The target is an ACT domain-containing protein from Nocardioides. Its site comprises a helix, with T22, S23 and F26 on its surface, a loop through E35 and V36, and a strand running from V37 to V43.

Target sequence: MTDQLPETLLITLSGKDRPGVTSTIFATLSRAGVEVVDIEQIVLRGRLILGVLVTAPRDWKKLSAAVVETAQALDMTVDVERGVGDNRSRAVAAPT

The starting design, a 64-residue minibinder: LPYYPGANVKRFEFRGLIDLEDGKEVAELLRIMFENRYDVVAVEIEVDEKNRTIYIYVFYRERQ

Modelled complex:
Amino acid sequence: MTDQLPETLLITLSGKDRPGVTSTIFATLSRAGVEVVDIEQIVLRGRLILGVLVTAPRDWKKLSAAVVETAQALDMTVDVERGVGDNRSRAVAAPT
Amino acid sequence: LPYYPGANVKRFEFRGLIDLEDGKEVAELLRIMFENRYDVVAVEIEVDEKNRTIYIYVFYRERQ
Repeated sequence: MTDQLPETLLITLSGKDRPGVTSTIFATLSRAGVEVVDIEQIVLRGRLILGVLVTAPRDWKKLSAAVVETAQALDMTVDVERGVGDNRSRAVAAPT
Repeated sequence: LPYYPGANVKRFEFRGLIDLEDGKEVAELLRIMFENRYDVVAVEIEVDEKNRTIYIYVFYRERQ
């Protein structure tokens, strides 16, 4: 019996910013039906840096492959890291 | 922002996303992803032109 925190995937994407990059990544995630836990995006001197934390589906390797394929089509650097936990349990959570 | 009684809100900040059409597409995709698990009440977009940032707010309720 496994007593673990929920599994998540951290998707990090970086490269030259251009129209449609963000929406194209989210289209891939939408097709996988994952829950988006958190997003961080910045653009620095024309370079996009995007982090998306999603719930890990049972067949997370299929999602990972789809994300990598999408990133390659966009000529972007991508990393997909499976882990546990999320940002919702951070000490800076807003008061209720 | 409009008030939606009993709704939760999730706020997403996209720094550097200044193309409103791209932002609208992301907002619709977020709606679709949230509707897999939640009852989405509304999705709102705010544009902060000064800081070149789009905020997307998803208002949702837990399903019973």

Every structure and outcome here is computed, not measured. Each trial makes changes to the template, the best binder so far.

## Trial 1

Does the K10V+F34M+R37N variant hold the target as well as the starting design? No, it is predicted to hold far less well, and no reliable pose emerges. Binder K10 had hydrogen-bonded to the backbone of target V37, R37 formed a salt bridge with target E35, and F34 only grazed the target. Removing two positive side chains may be the cost.

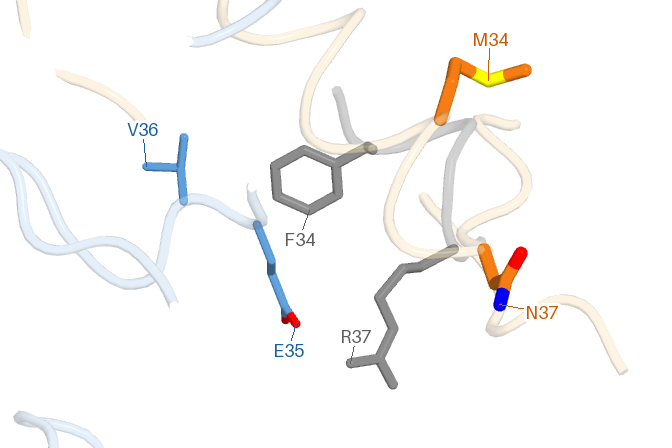
F34M and R37N overlaid on the template's pose near target E35 and V36, with old side chains gray, new ones orange and target residues blue. Dashes in these pictures mark polar contacts in a single prediction; the text goes by what most predictions agree on, which may be fewer bonds.

## Trial 2

Is L30F+Y38L worth making for tighter binding? No, it is predicted to bind worse. The binder docks differently: position 30 leaves target F26 and V36 for a patch including I49 and L50, and position 38 loses its hydrogen bond to target E35. Phenylalanine may be too bulky for leucine's place.

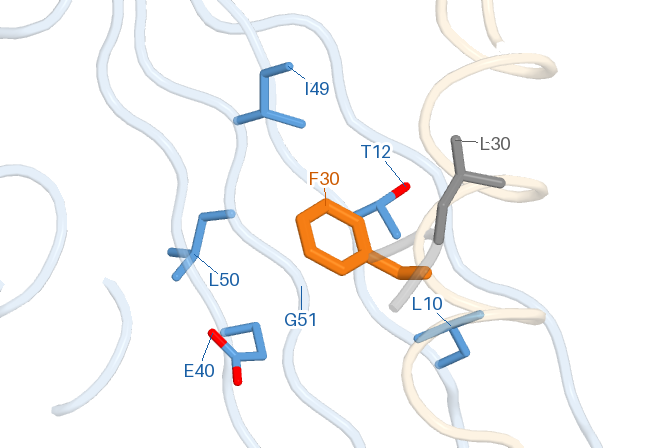
L30F near target T12, E40, I49 and L50, with the old binder overlaid on the new pose.

## Trial 3

Does K10P+E13S+V26A enhance affinity, reduce it or leave it alone? It reduces predicted affinity, and the pose shifts. Binder S13 gains a backbone hydrogen bond with target Q41, but proline loses the bond to target V37. The smaller A26 reaches only target F26, whereas valine also covered T22 and S23.

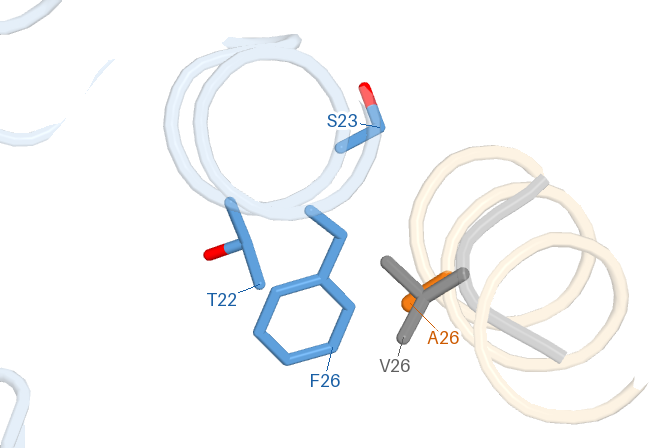
V26A beside target T22, S23 and F26.

## Trial 4

Would L29M+L30D bind any differently from the template? Yes, far more weakly in the prediction, with no dependable pose. Both leucines lay against target F26. Methionine stays hydrophobic, so the likelier problem is aspartate, whose charge is costly to bury.

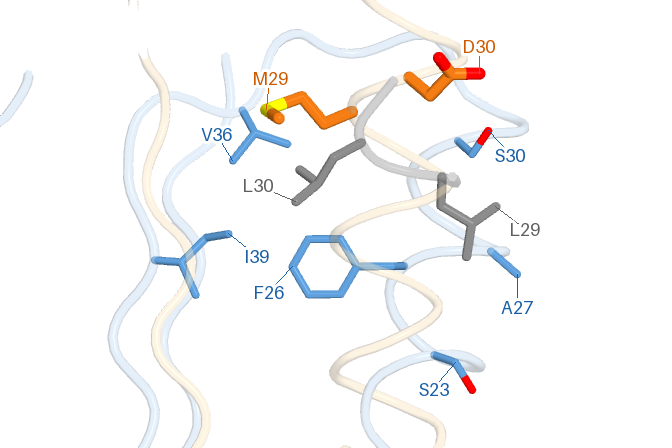
L30D and L29M overlaid on the template's pose near target F26, A27 and V36.

## Trial 5

Is it true that K10R+D22E strengthens binding? It is: predicted binding improves, and this variant becomes the template. Arginine keeps the bond to target V37. Binder D22 bonded only to target S23, while the longer glutamate also reaches the backbone of G20, T22 and S23. Free backbone NH groups at the start of a helix suit an acid, though either change could supply the gain.

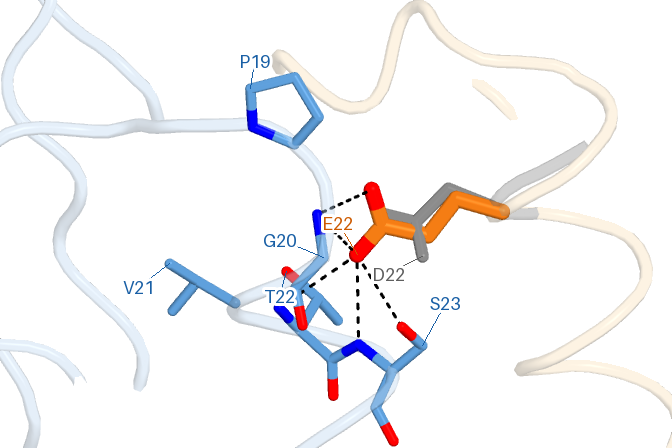
D22E beside target G20, T22 and S23.

## Trial 6

Does R15E+I32Y keep the template's grip? No, the predicted grip is far weaker, and the pose is uncertain. Binder R15 paired its backbone with target Q41 and V43 and rested on I42, while binder I32 only brushed target S30. Glutamate could make the same backbone bonds, so the charge reversal or the bulky tyrosine may be responsible.

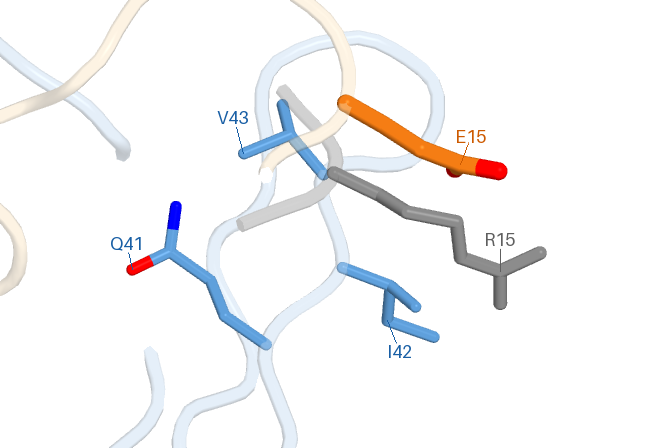
R15E overlaid on the template's pose near target Q41, I42 and V43.

## Trial 7

Would L17M+L29S+R37Y be worth synthesizing? Yes, it is expected to bind better, and it becomes the template. Binder M17 now rests on target T22. Y37 trades the salt bridge with target E35 for packing against it and a hydrogen bond to the backbone of G33. Binder S29 loses target A27 but keeps F26. The changes share the credit.

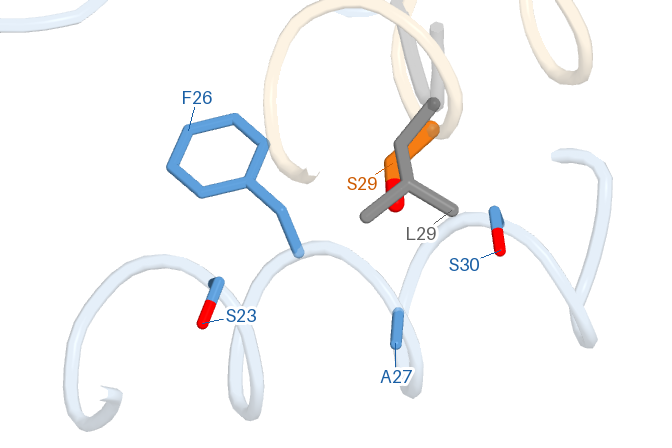
L29S beside target F26, A27 and S30.

## Trial 8

Is E13K+E22Y+M33I enhancing, reducing or neutral for affinity? It greatly reduces predicted affinity. Tyrosine leans on target P19 and G20 but makes none of glutamate's hydrogen bonds. Binder I33 loses methionine's contact with target F26, perhaps for lack of reach. Position 13 stays marginal.

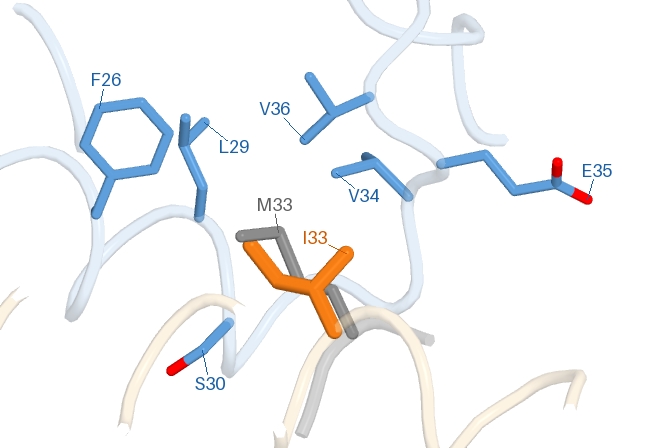
M33I beside target F26, L29, S30 and V36.

## Trial 9

Would M17N+E25D alter binding? Yes, the modelled binding is weaker. Binder N17 gives up packing on target T22 and bonds through its backbone to target D17. The shorter D25 loses glutamate's hydrogen bond to target S23 and scarcely meets it. New contacts from binder I18 and E22 apparently do not compensate.

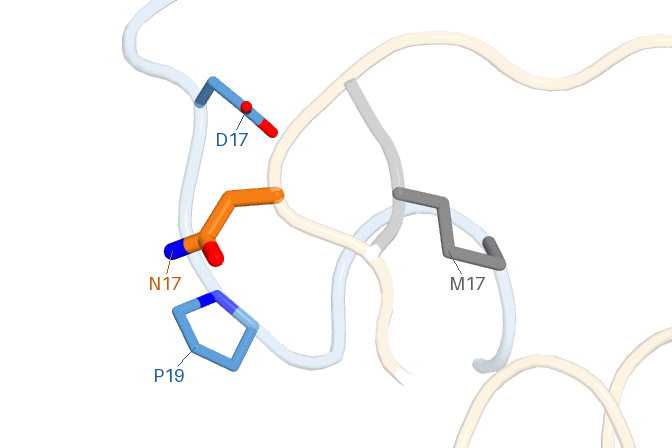
M17N near target D17 and P19, with the old binder overlaid on the new pose.

## Trial 10

True or false: does R10F+R15E+V26A tighten binding? False; predicted binding is much weaker, with no trustworthy pose. Phenylalanine cannot replace arginine's hydrogen bonds to the backbone of target V36 and V37. Alanine offers the target helix less surface, and R15E again reverses a charge beside the target strand. Any of these could contribute.

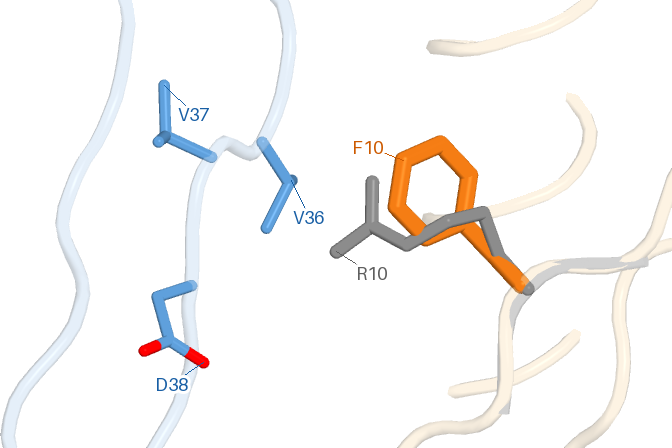
R10F overlaid on the template's pose near target V36, V37 and D38.

## Trial 11

Does E22D+Y37R hold on as well as the template? Yes, about as well in the prediction, and the template stays. Aspartate keeps only a hydrogen bond to target S23, while arginine restores the salt bridge with target E35. Either the effects offset each other, or the extra bonds of binder E22 and Y37 matter less than they appear to.

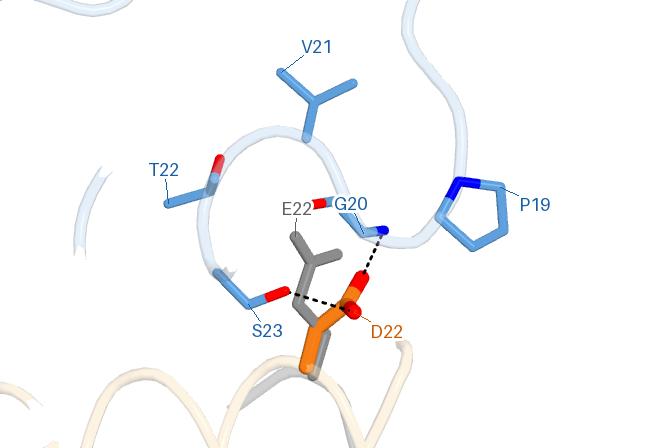
E22D beside target G20, T22 and S23.

## Trial 12

Is F14Y+R31K+Y37F worth making for a tighter binder? Probably not; predicted binding is about the same. Binder Y14 covers target T22, F26, I39 and Q41 just as phenylalanine did, and position 31 still has no lasting contact. F37 loses the bond to target G33 but still lies against E35, suggesting the hydroxyl is dispensable.

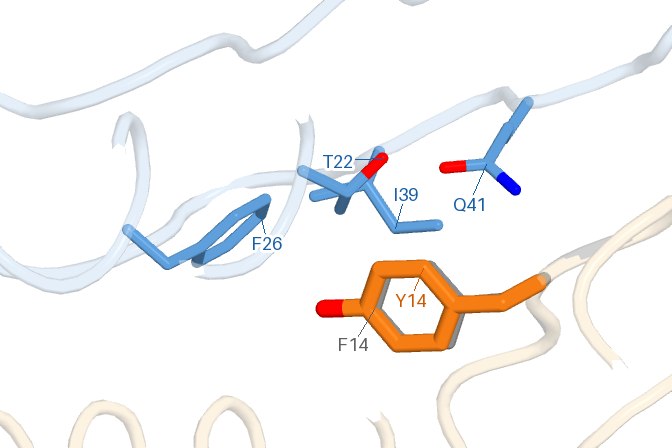
F14Y among target T22, F26, I39 and Q41.

## Trial 13

Which way does F12Y+E22Q+V26K move affinity, if at all? Predicted affinity falls sharply. Neutral glutamine loses all of glutamate's hydrogen bonds to the start of the target helix. Lysine brings a charge against target T22 and F26 and loses S23, while binder Y12 keeps target I39 but loses V36.

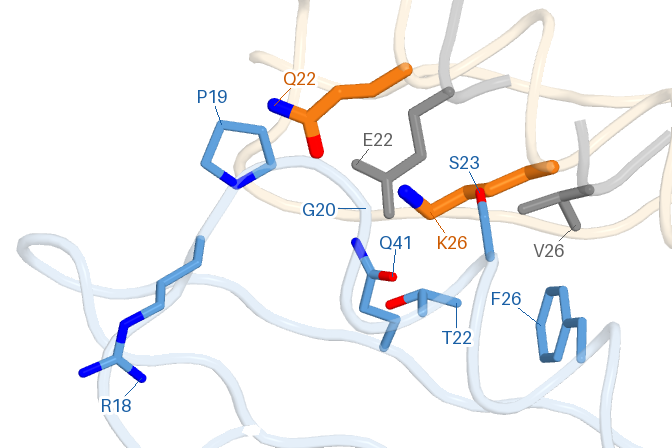
E22Q and V26K near target G20, T22, S23 and F26.

## Trial 14

Would E13N+E22Q+V26N bind differently from the template? Yes, it is predicted to bind far more weakly. Binder Q22 again makes no hydrogen bonds, resting only on target P19. N26 bonds to the backbone of target S23, but its polar amide probably suits neighbouring F26 poorly. Position 13 still just skims target Q41.

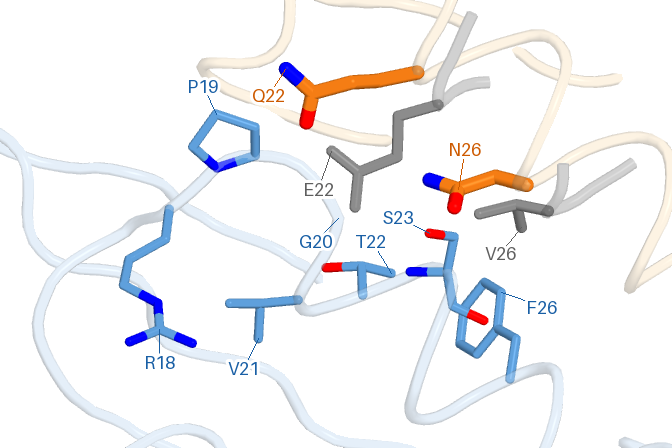
E22Q and V26N near target P19, S23 and F26.

## Trial 15

Is it true that R10K+F12Y+D19Q strengthens binding? No, predicted binding is essentially unchanged. Lysine loses arginine's backbone bonds, and Q19 loses a faint contact with target P19. Binder Y12, however, hydrogen-bonds to target D38 and the backbone of I39, and binder M17 moves onto the target strand. These gains may balance the losses.

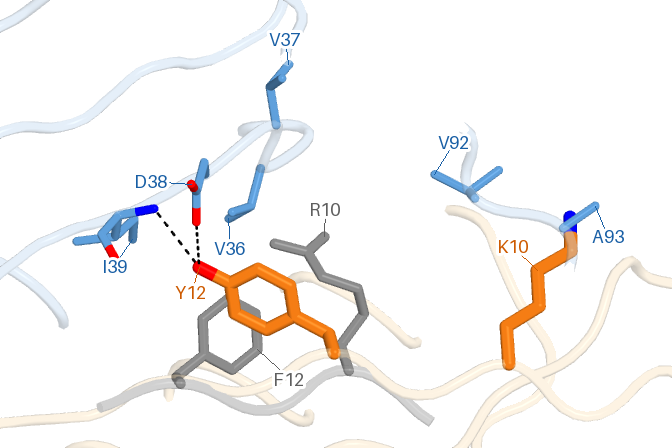
F12Y and R10K near target V37, D38 and I39, with the old binder overlaid on the new pose.

## Trial 16

Does F12Y+E22A hold the target as well as the template? No, it is expected to hold less well. Tyrosine keeps phenylalanine's packing on target V36 and I39. Alanine replaces glutamate's network with a backbone bond to target S23, making the missing acid the likelier cause.

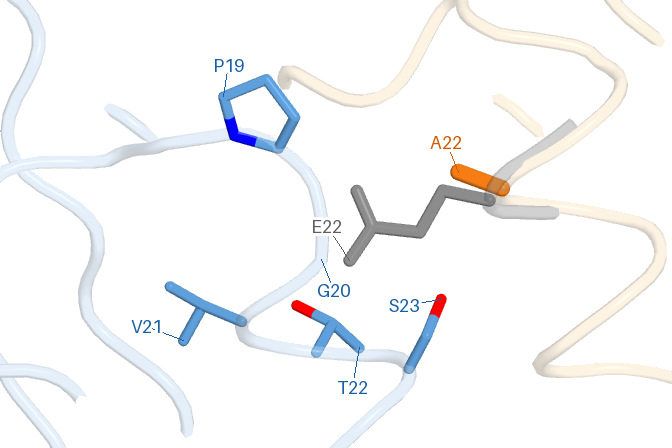
E22A beside target G20, T22 and S23.

## What the predictions favor

The best design comes from trial 7 and carries K10R+L17M+D22E+L29S+R37Y. It has a confidently modelled interface and is predicted to bind far better than the start.

Its sequence: LPYYPGANVRRFEFRGMIDLEEGKEVAESLRIMFENYYDVVAVEIEVDEKNRTIYIYVFYRERQ

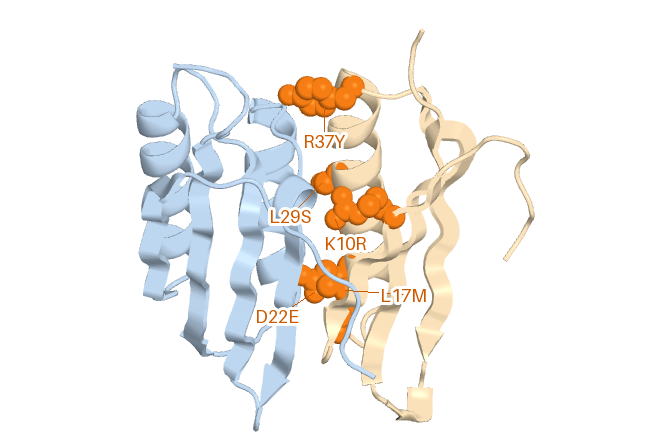
The final complex, with the target pale blue, the binder pale orange and side chains that differ from the start as orange spheres.

Every trial combines changes, so preferences at single positions are inferences. The predictions favor an acid, glutamate or aspartate, at binder position 22, facing the start of the target helix. Around target F26 they favor a hydrophobic core of binder F14, V26, L30 and M33, with tyrosine tolerated at 14 and serine at nearby 29. Binder M17 and E25 add contacts with target T22 and S23.

Along the target strand, they favor arginine or lysine at binder position 10, an aromatic ring at 12, and R15 with its backbone paired to target Q41. Target E35 accepts arginine or an aromatic ring at binder position 37, beside Y38.

The changes to avoid are those seen only in variants predicted to bind worse: removing the acid at binder position 22, shrinking V26 or making it polar, putting charge or bulk at 30, placing glutamate at 15, and losing the positive side chain at 10.